Q: What surface does this minibinder cover on its target, a YopT-type cysteine protease domain-containing protein from Ralstonia?

The target is: MAFRARFGAESAQHYSGSCVGLSAVWIRLHEAAPATHAVNRVNTAGSFDGMAHAEVYQRAYEANQSDMLQGRASKRFGKSDMARLDAIAQEQPSQILGLTIGTEAYSHKSVGSTARVLTEFDGYGLLALRMAGSRGAINGHAAALHRQPGSSHITFFEPNLGEFHIPLHDTKDFLQAYAGMQKSLGQPVSQFDLLPVGVHGSIHDTPLQTLAHSLVS

The starting binder is: GKITILELAELSLDEFLKIKGPEKIKEFEETIFEDGSVYATVTNEDGTPFEAFASNNFPRFEGIEKED

Predicted complex (target, then binder):
Amino acid sequence: MAFRARFGAESAQHYSGSCVGLSAVWIRLHEAAPATHAVNRVNTAGSFDGMAHAEVYQRAYEANQSDMLQGRASKRFGKSDMARLDAIAQEQPSQILGLTIGTEAYSHKSVGSTARVLTEFDGYGLLALRMAGSRGAINGHAAALHRQPGSSHITFFEPNLGEFHIPLHDTKDFLQAYAGMQKSLGQPVSQFDLLPVGVHGSIHDTPLQTLAHSLVS
Amino acid sequence: GKITILELAELSLDEFLKIKGPEKIKEFEETIFEDGSVYATVTNEDGTPFEAFASNNFPRFEGIEKED
Repeated sequence: MAFRARFGAESAQHYSGSCVGLSAVWIRLHEAAPATHAVNRVNTAGSFDGMAHAEVYQRAYEANQSDMLQGRASKRFGKSDMARLDAIAQEQPSQILGLTIGTEAYSHKSVGSTARVLTEFDGYGLLALRMAGSRGAINGHAAALHRQPGSSHITFFEPNLGEFHIPLHDTKDFLQAYAGMQKSLGQPVSQFDLLPVGVHGSIHDTPLQTLAHSLVS
Repeated sequence: GKITILELAELSLDEFLKIKGPEKIKEFEETIFEDGSVYATVTNEDGTPFEAFASNNFPRFEGIEKED
């Protein structure tokens, strides 16, 4: 069975080809219609046009990342270097969506420390997962999240699954399960980087304006 | 073959439920839509809901897995 073979070590690290791009699209869509039901928002992000925009973002991000890493191929990268490089690599495509990716990440190796950060975090964030044995910048996976100030819940978007509404007191157990899933796919998480994301302007000033009708219907 | 969204969602939910423990869960409900998408609610013993929507339409361009 393909599923069992892919839970081996071989190709699980390329599990989602547009995870960063789709996470960015989700953030823009959520900001445009935060009260819309998760079904509508997720299906809009995963629509033909939504996925096309995610692919454009992802390819730009990867090209920029590759250029930056090629210029530094002889250097070892620390934790903060990789998160900063990741944010800079997204600078061009994120501006097109009205997003600003923060260069100062909250970086932790443990689920427990990461969960504490998430329960204290307000606003939008991109959660980058560094996989054990990574050979580059953001190697592995990315997800998105939002927490409204004062809310008892975190909204979490997993590009391969969908959207979760997580009570704060479930955050650690959820992240433990999420990291466990990555490990069973042959992708043990060695580090979490939370990059704050600022959203500015209107979705109508972005290429995603064509998706606005799906969000309100 | 590719992993379906339902299979991945089931793996994620199963792991979460194991970690949480049955004594902390009041109720588990799920709805499977015609397109294979899943909406699930885990109601904690104190009544607070953990909610998830997993879309079966999600990997239309990329696929969830990279096949050789």

A: It covers an exposed strand and the helices around it. The binder's third strand pairs with the target's backbone at Leu161, Glu163 and His165, while its first helix lies against the target helix bearing Asp170 and Met181. These structures are computed, so every effect on binding is a prediction, not a measurement. Each trial is compared with the best design so far, the template.

Q: The first mutation is Phe16Ile. What happens?

A: Phe16, in the binder's first helix, rests against target Asp170, Asp173 and Phe174. The mutation is expected to hurt. The variant has no reliable placement, so its contacts are unknown, but isoleucine may be too small to replace the ring.

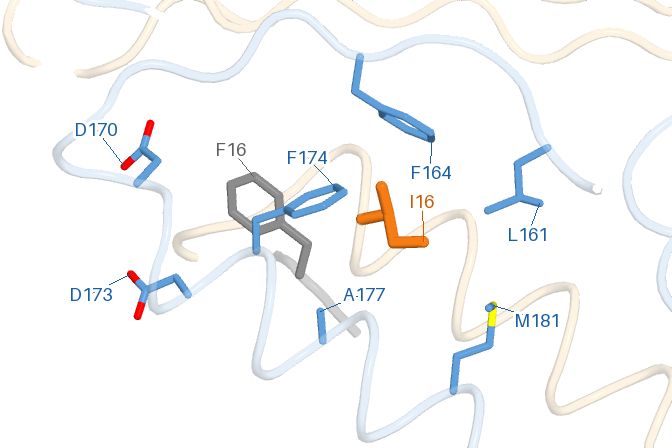
Phe16Ile near target Asp170, Asp173 and Phe174, with the old side chain gray, the new one orange and target residues blue. Throughout, dashed lines are the polar contacts of just the one model drawn; only those that persist from model to model count as bonds in the text.

Q: What about Glu15Met, next door?

A: Glu15 touches target Ala177. Methionine comes out behind in the prediction. It adds target Phe174 and Tyr178, but the binder shifts and its Phe16 loses target Asp173 and Phe174. That disruption may outweigh the new packing.

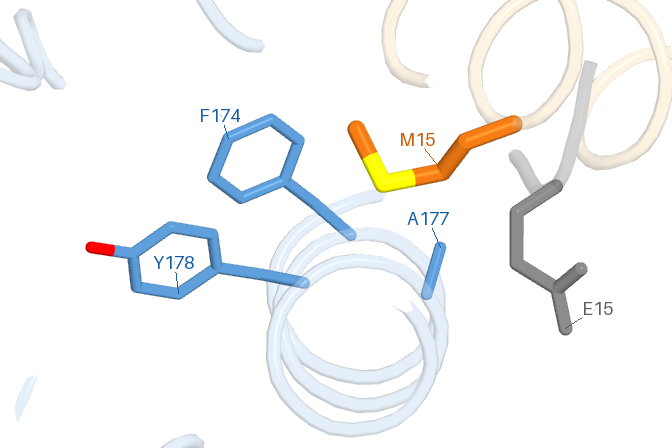
Glu15Met with target Phe174, Ala177 and Tyr178.

Q: And Glu15Lys, replacing the same contact with target Ala177?

A: This is expected to help, and it becomes the template. In a shifted pose, lysine lies along target Ala177, Gly180 and Met181 and hydrogen-bonds to Ser184. It probably suits this helix by combining a long nonpolar stem with a donor tip, which glutamate and methionine lack.

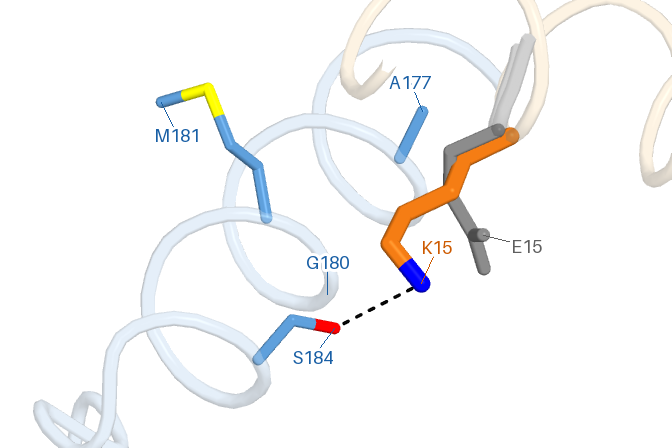
Glu15Lys with target Ala177, Gly180, Met181 and Ser184.

Q: How does Ile19Thr fare?

A: Ile19, a turn further along the binder helix, meets target Asp173, Gln176 and Ala177. Threonine comes out behind in the prediction. Only the Asp173 contact survives, suggesting that a smaller, more polar side chain cannot span the patch.

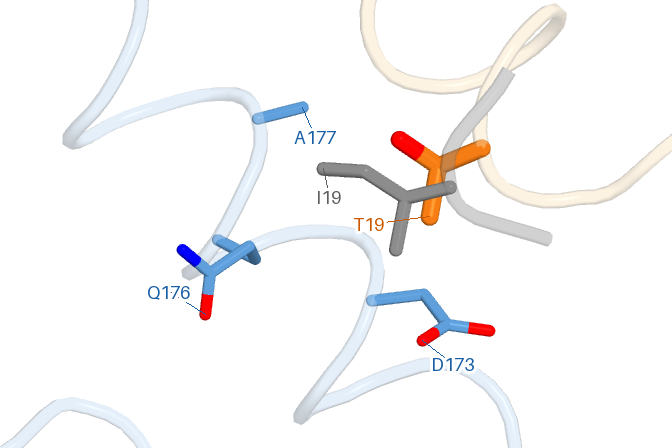
Ile19Thr with target Asp173, Gln176 and Ala177.

Q: What does Asn57Tyr do?

A: Asn57 sits in a binder loop and just grazes target Asn43 and Gly46. The change is expected to hurt. Tyrosine settles against Gly46, but the pose moves and binder Phe58 loses target Leu161 and Gly162. The added bulk may displace its neighbor.

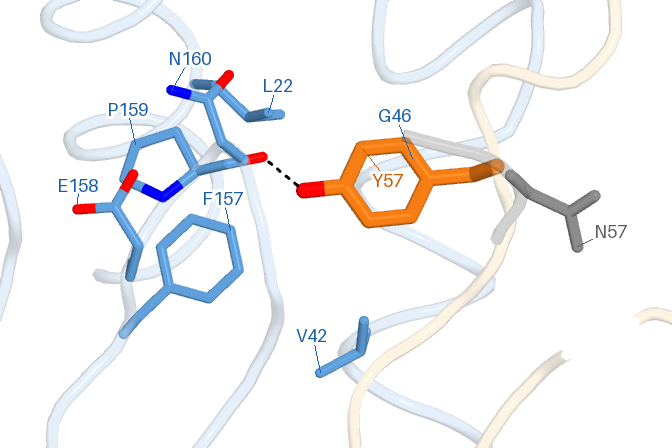
Asn57Tyr near target Val42, Gly46 and Pro159.

Q: And Thr48Val, in the binder's third strand?

A: Thr48 both touches and hydrogen-bonds to target His169. Valine comes out far behind in the prediction, with no dependable pose. The two side chains are similar in shape, so the missing hydroxyl is the likely cause.

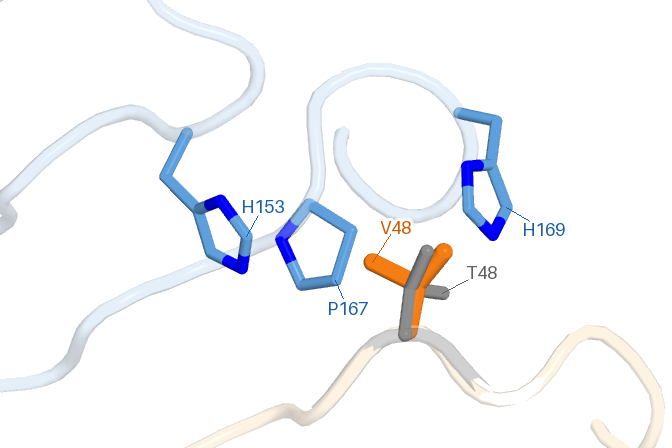
Thr48Val near target His153, Pro167 and His169.

Q: Back in the helix, what about Lys20Ile?

A: Lys20 forms a salt bridge with target Asp170. Replacing it is expected to hurt greatly. The variant cannot be placed with confidence, plausibly because isoleucine offers that acid no charged partner.

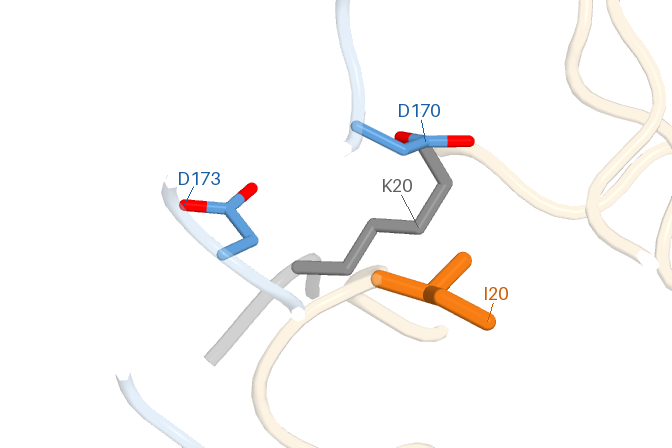
Lys20Ile, laid onto the earlier design's pose, with target Asp170 and Asp173.

Q: Lys2Glu reverses a charge. How does it compare?

A: Lys2, in the binder's opening loop, has no lasting contact with the target. The trial comes out about level in the prediction, and the template stays. Glutamate finds no steady partner either, which probably explains the indifference.

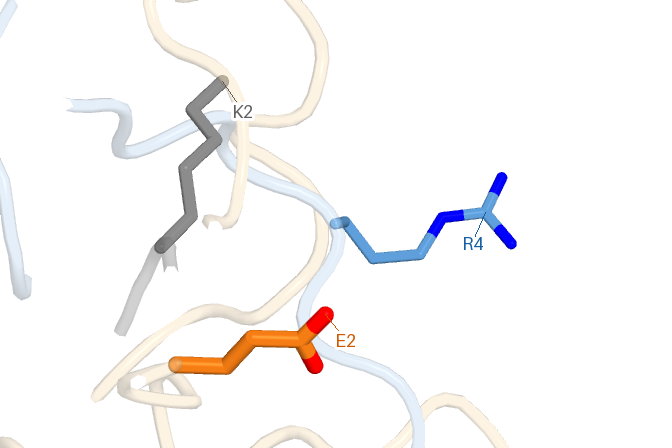
Lys2Glu with target Arg4.

Q: What happens with Phe50Trp?

A: Phe50, on the binder's third strand, nestles among target Phe164, Ile166, Pro167 and Phe174. Tryptophan comes out far behind in the prediction. It loses both phenylalanines, and binder Asn44 loses its hydrogen bond to target His169. The larger ring seems not to fit, pushing the binder out of position.

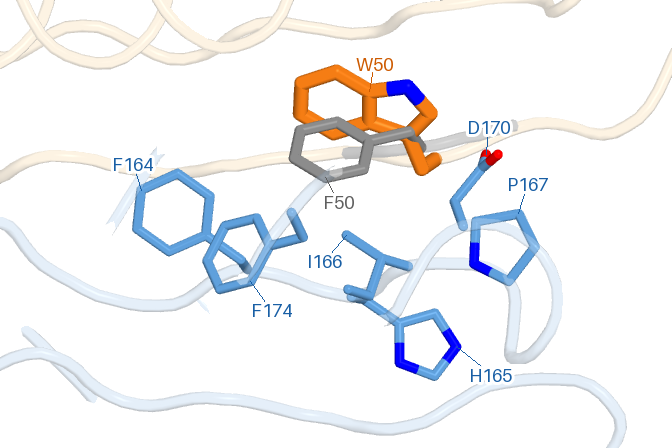
Phe50Trp with target Phe164, Ile166, Pro167 and Phe174.

Q: And Ala54Phe, on the same strand?

A: Ala54 scarcely reaches target Leu161. This mutation is expected to help greatly, and it joins Lys15 in the template. The ring lies against target Leu161 and Phe164, apparently filling unused hydrophobic space. As the pose adjusts, binder Asn57 gains a hydrogen bond to target Asn43, though binder Ile5 and Phe58 lose touch with Leu161.

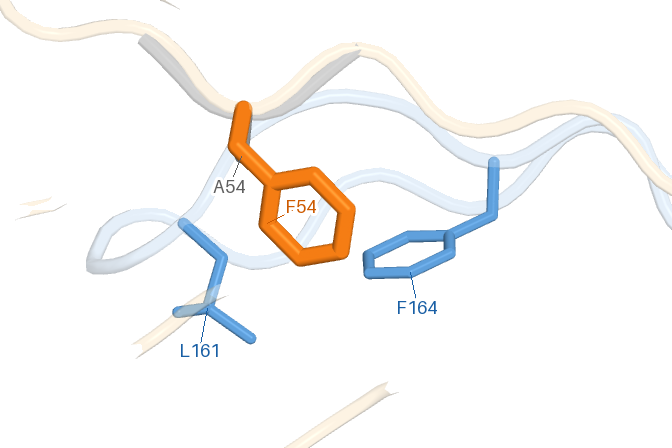
Ala54Phe with target Leu161 and Phe164.

Q: What does Phe61Asp change?

A: Phe61, in a binder loop, leans on target Asn160. Aspartate is expected to make little difference and is not kept. It touches target Tyr15 instead, so the ring here appears dispensable.

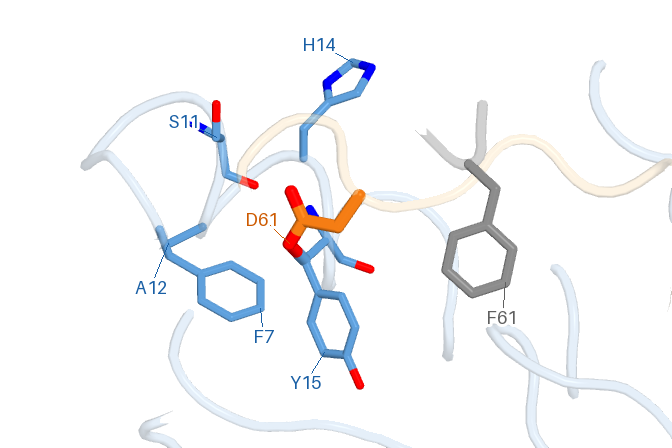
Phe61Asp near target His14 and Tyr15, with the old binder laid onto the new pose.

Q: How about Gly63Asn?

A: Gly63, also in a loop, makes a backbone hydrogen bond with target Arg6. The prediction is roughly a tie, so glycine stays. Asparagine gives up that bond and touches target Gln13, perhaps an even trade.

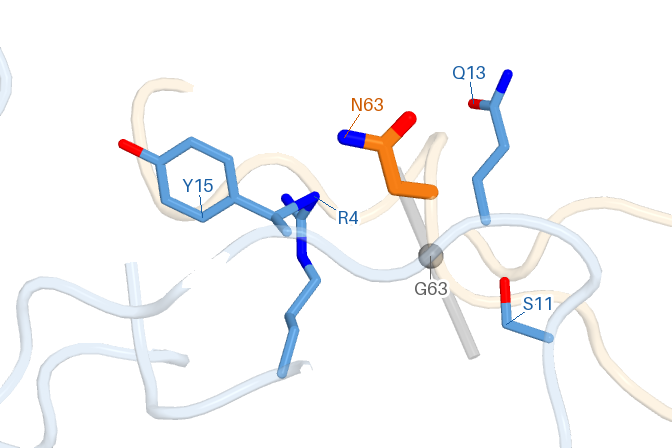
Gly63Asn near target Gln13 and Tyr15, with the old binder laid onto the new pose.

Q: What comes of Phe58Leu?

A: From its loop, Phe58 contacts target Leu22, Val42, Ala45, Gly46 and Phe157. Leucine comes out ahead in the prediction and is carried forward. It keeps Val42 and Phe157 and adds target Leu161, while binder Phe33 and Phe61 gain target Val39 and Tyr15, respectively. A smaller hydrophobic residue may let the surrounding interface seat better.

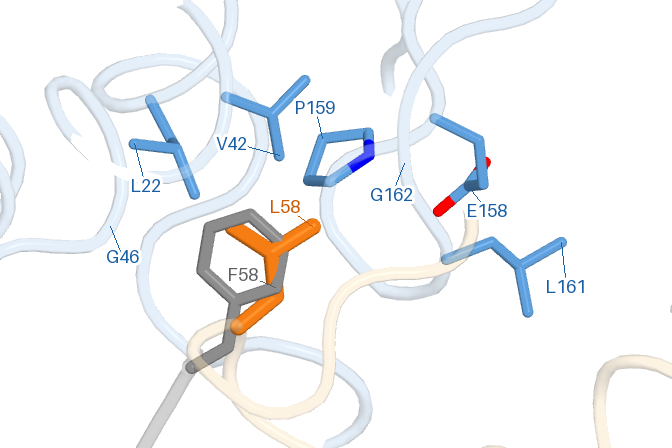
Phe58Leu with target Leu22, Val42, Gly46 and Leu161.

Q: And Ala52Val?

A: Ala52, in the binder's third strand, sits against target Phe164. Valine is expected to hurt. It reaches nothing new, while binder Phe33 loses target Val39 and binder Glu67 loses target Ala2. There may be too little room for a branched side chain.

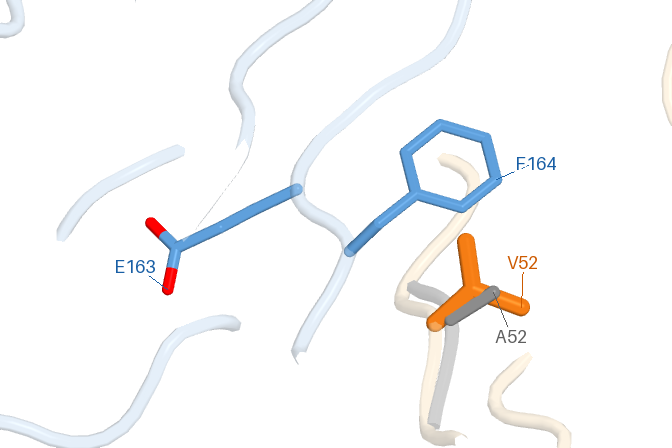
Ala52Val with target Glu163 and Phe164.

Q: What does Gly63Asn do now that the template carries Leu58?

A: Gly63 still bonds to the backbone of target Arg6. Again the prediction shows little change, and the template stands. Asparagine now touches target Phe7; its changing partners suggest it has no specific niche.

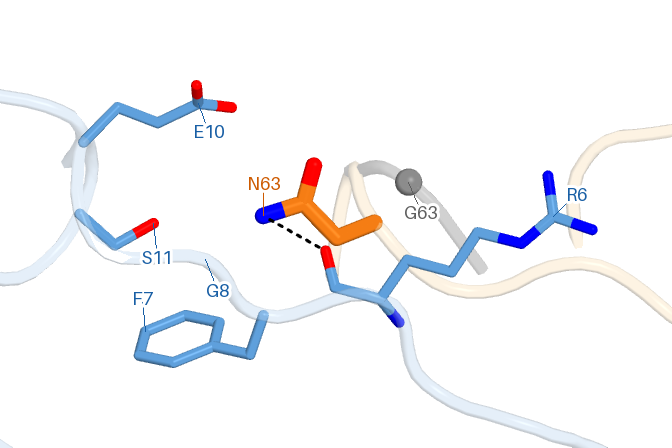
Gly63Asn with target Arg6, Phe7 and Gly8.

Q: Which design is best overall?

A: The one combining Glu15Lys, Ala54Phe and Phe58Leu. It comes out far ahead of the start in the prediction, with a confidently modeled interface.

Its sequence is: GKITILELAELSLDKFLKIKGPEKIKEFEETIFEDGSVYATVTNEDGTPFEAFFSNNLPRFEGIEKED

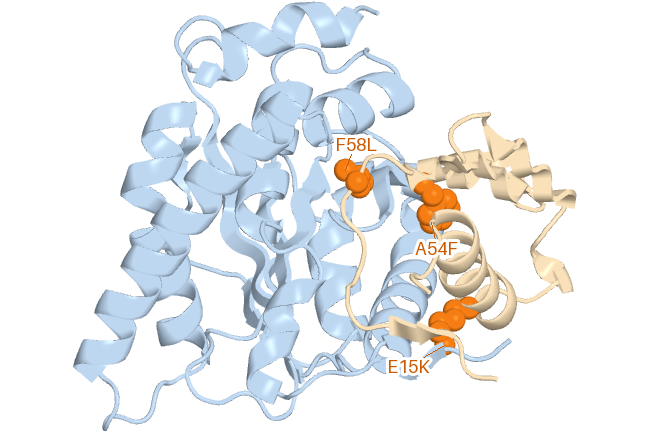
The final complex, with the target pale blue, the binder pale orange and side chains that differ from the start as orange spheres.

Q: So what does this target want from a binder?

A: The predictions favor a strand paired along target Leu161 to His165, with hydrophobic side chains sized to each site. On the binder, that means phenylalanine at 50 and 54, alanine at 52 and leucine in the loop at 58. Along the binder helix, they favor Phe16 and Ile19 for packing and Lys15 to reach target Ser184. Two other polar contacts appear important: binder Thr48 with target His169, and binder Lys20 with target Asp170.

They disfavor making those polar residues hydrophobic, shrinking binder positions 16 or 19, and adding bulk at 50, 52 or 57. Binder positions 2, 61 and 63 appear tolerant of the substitutions tried.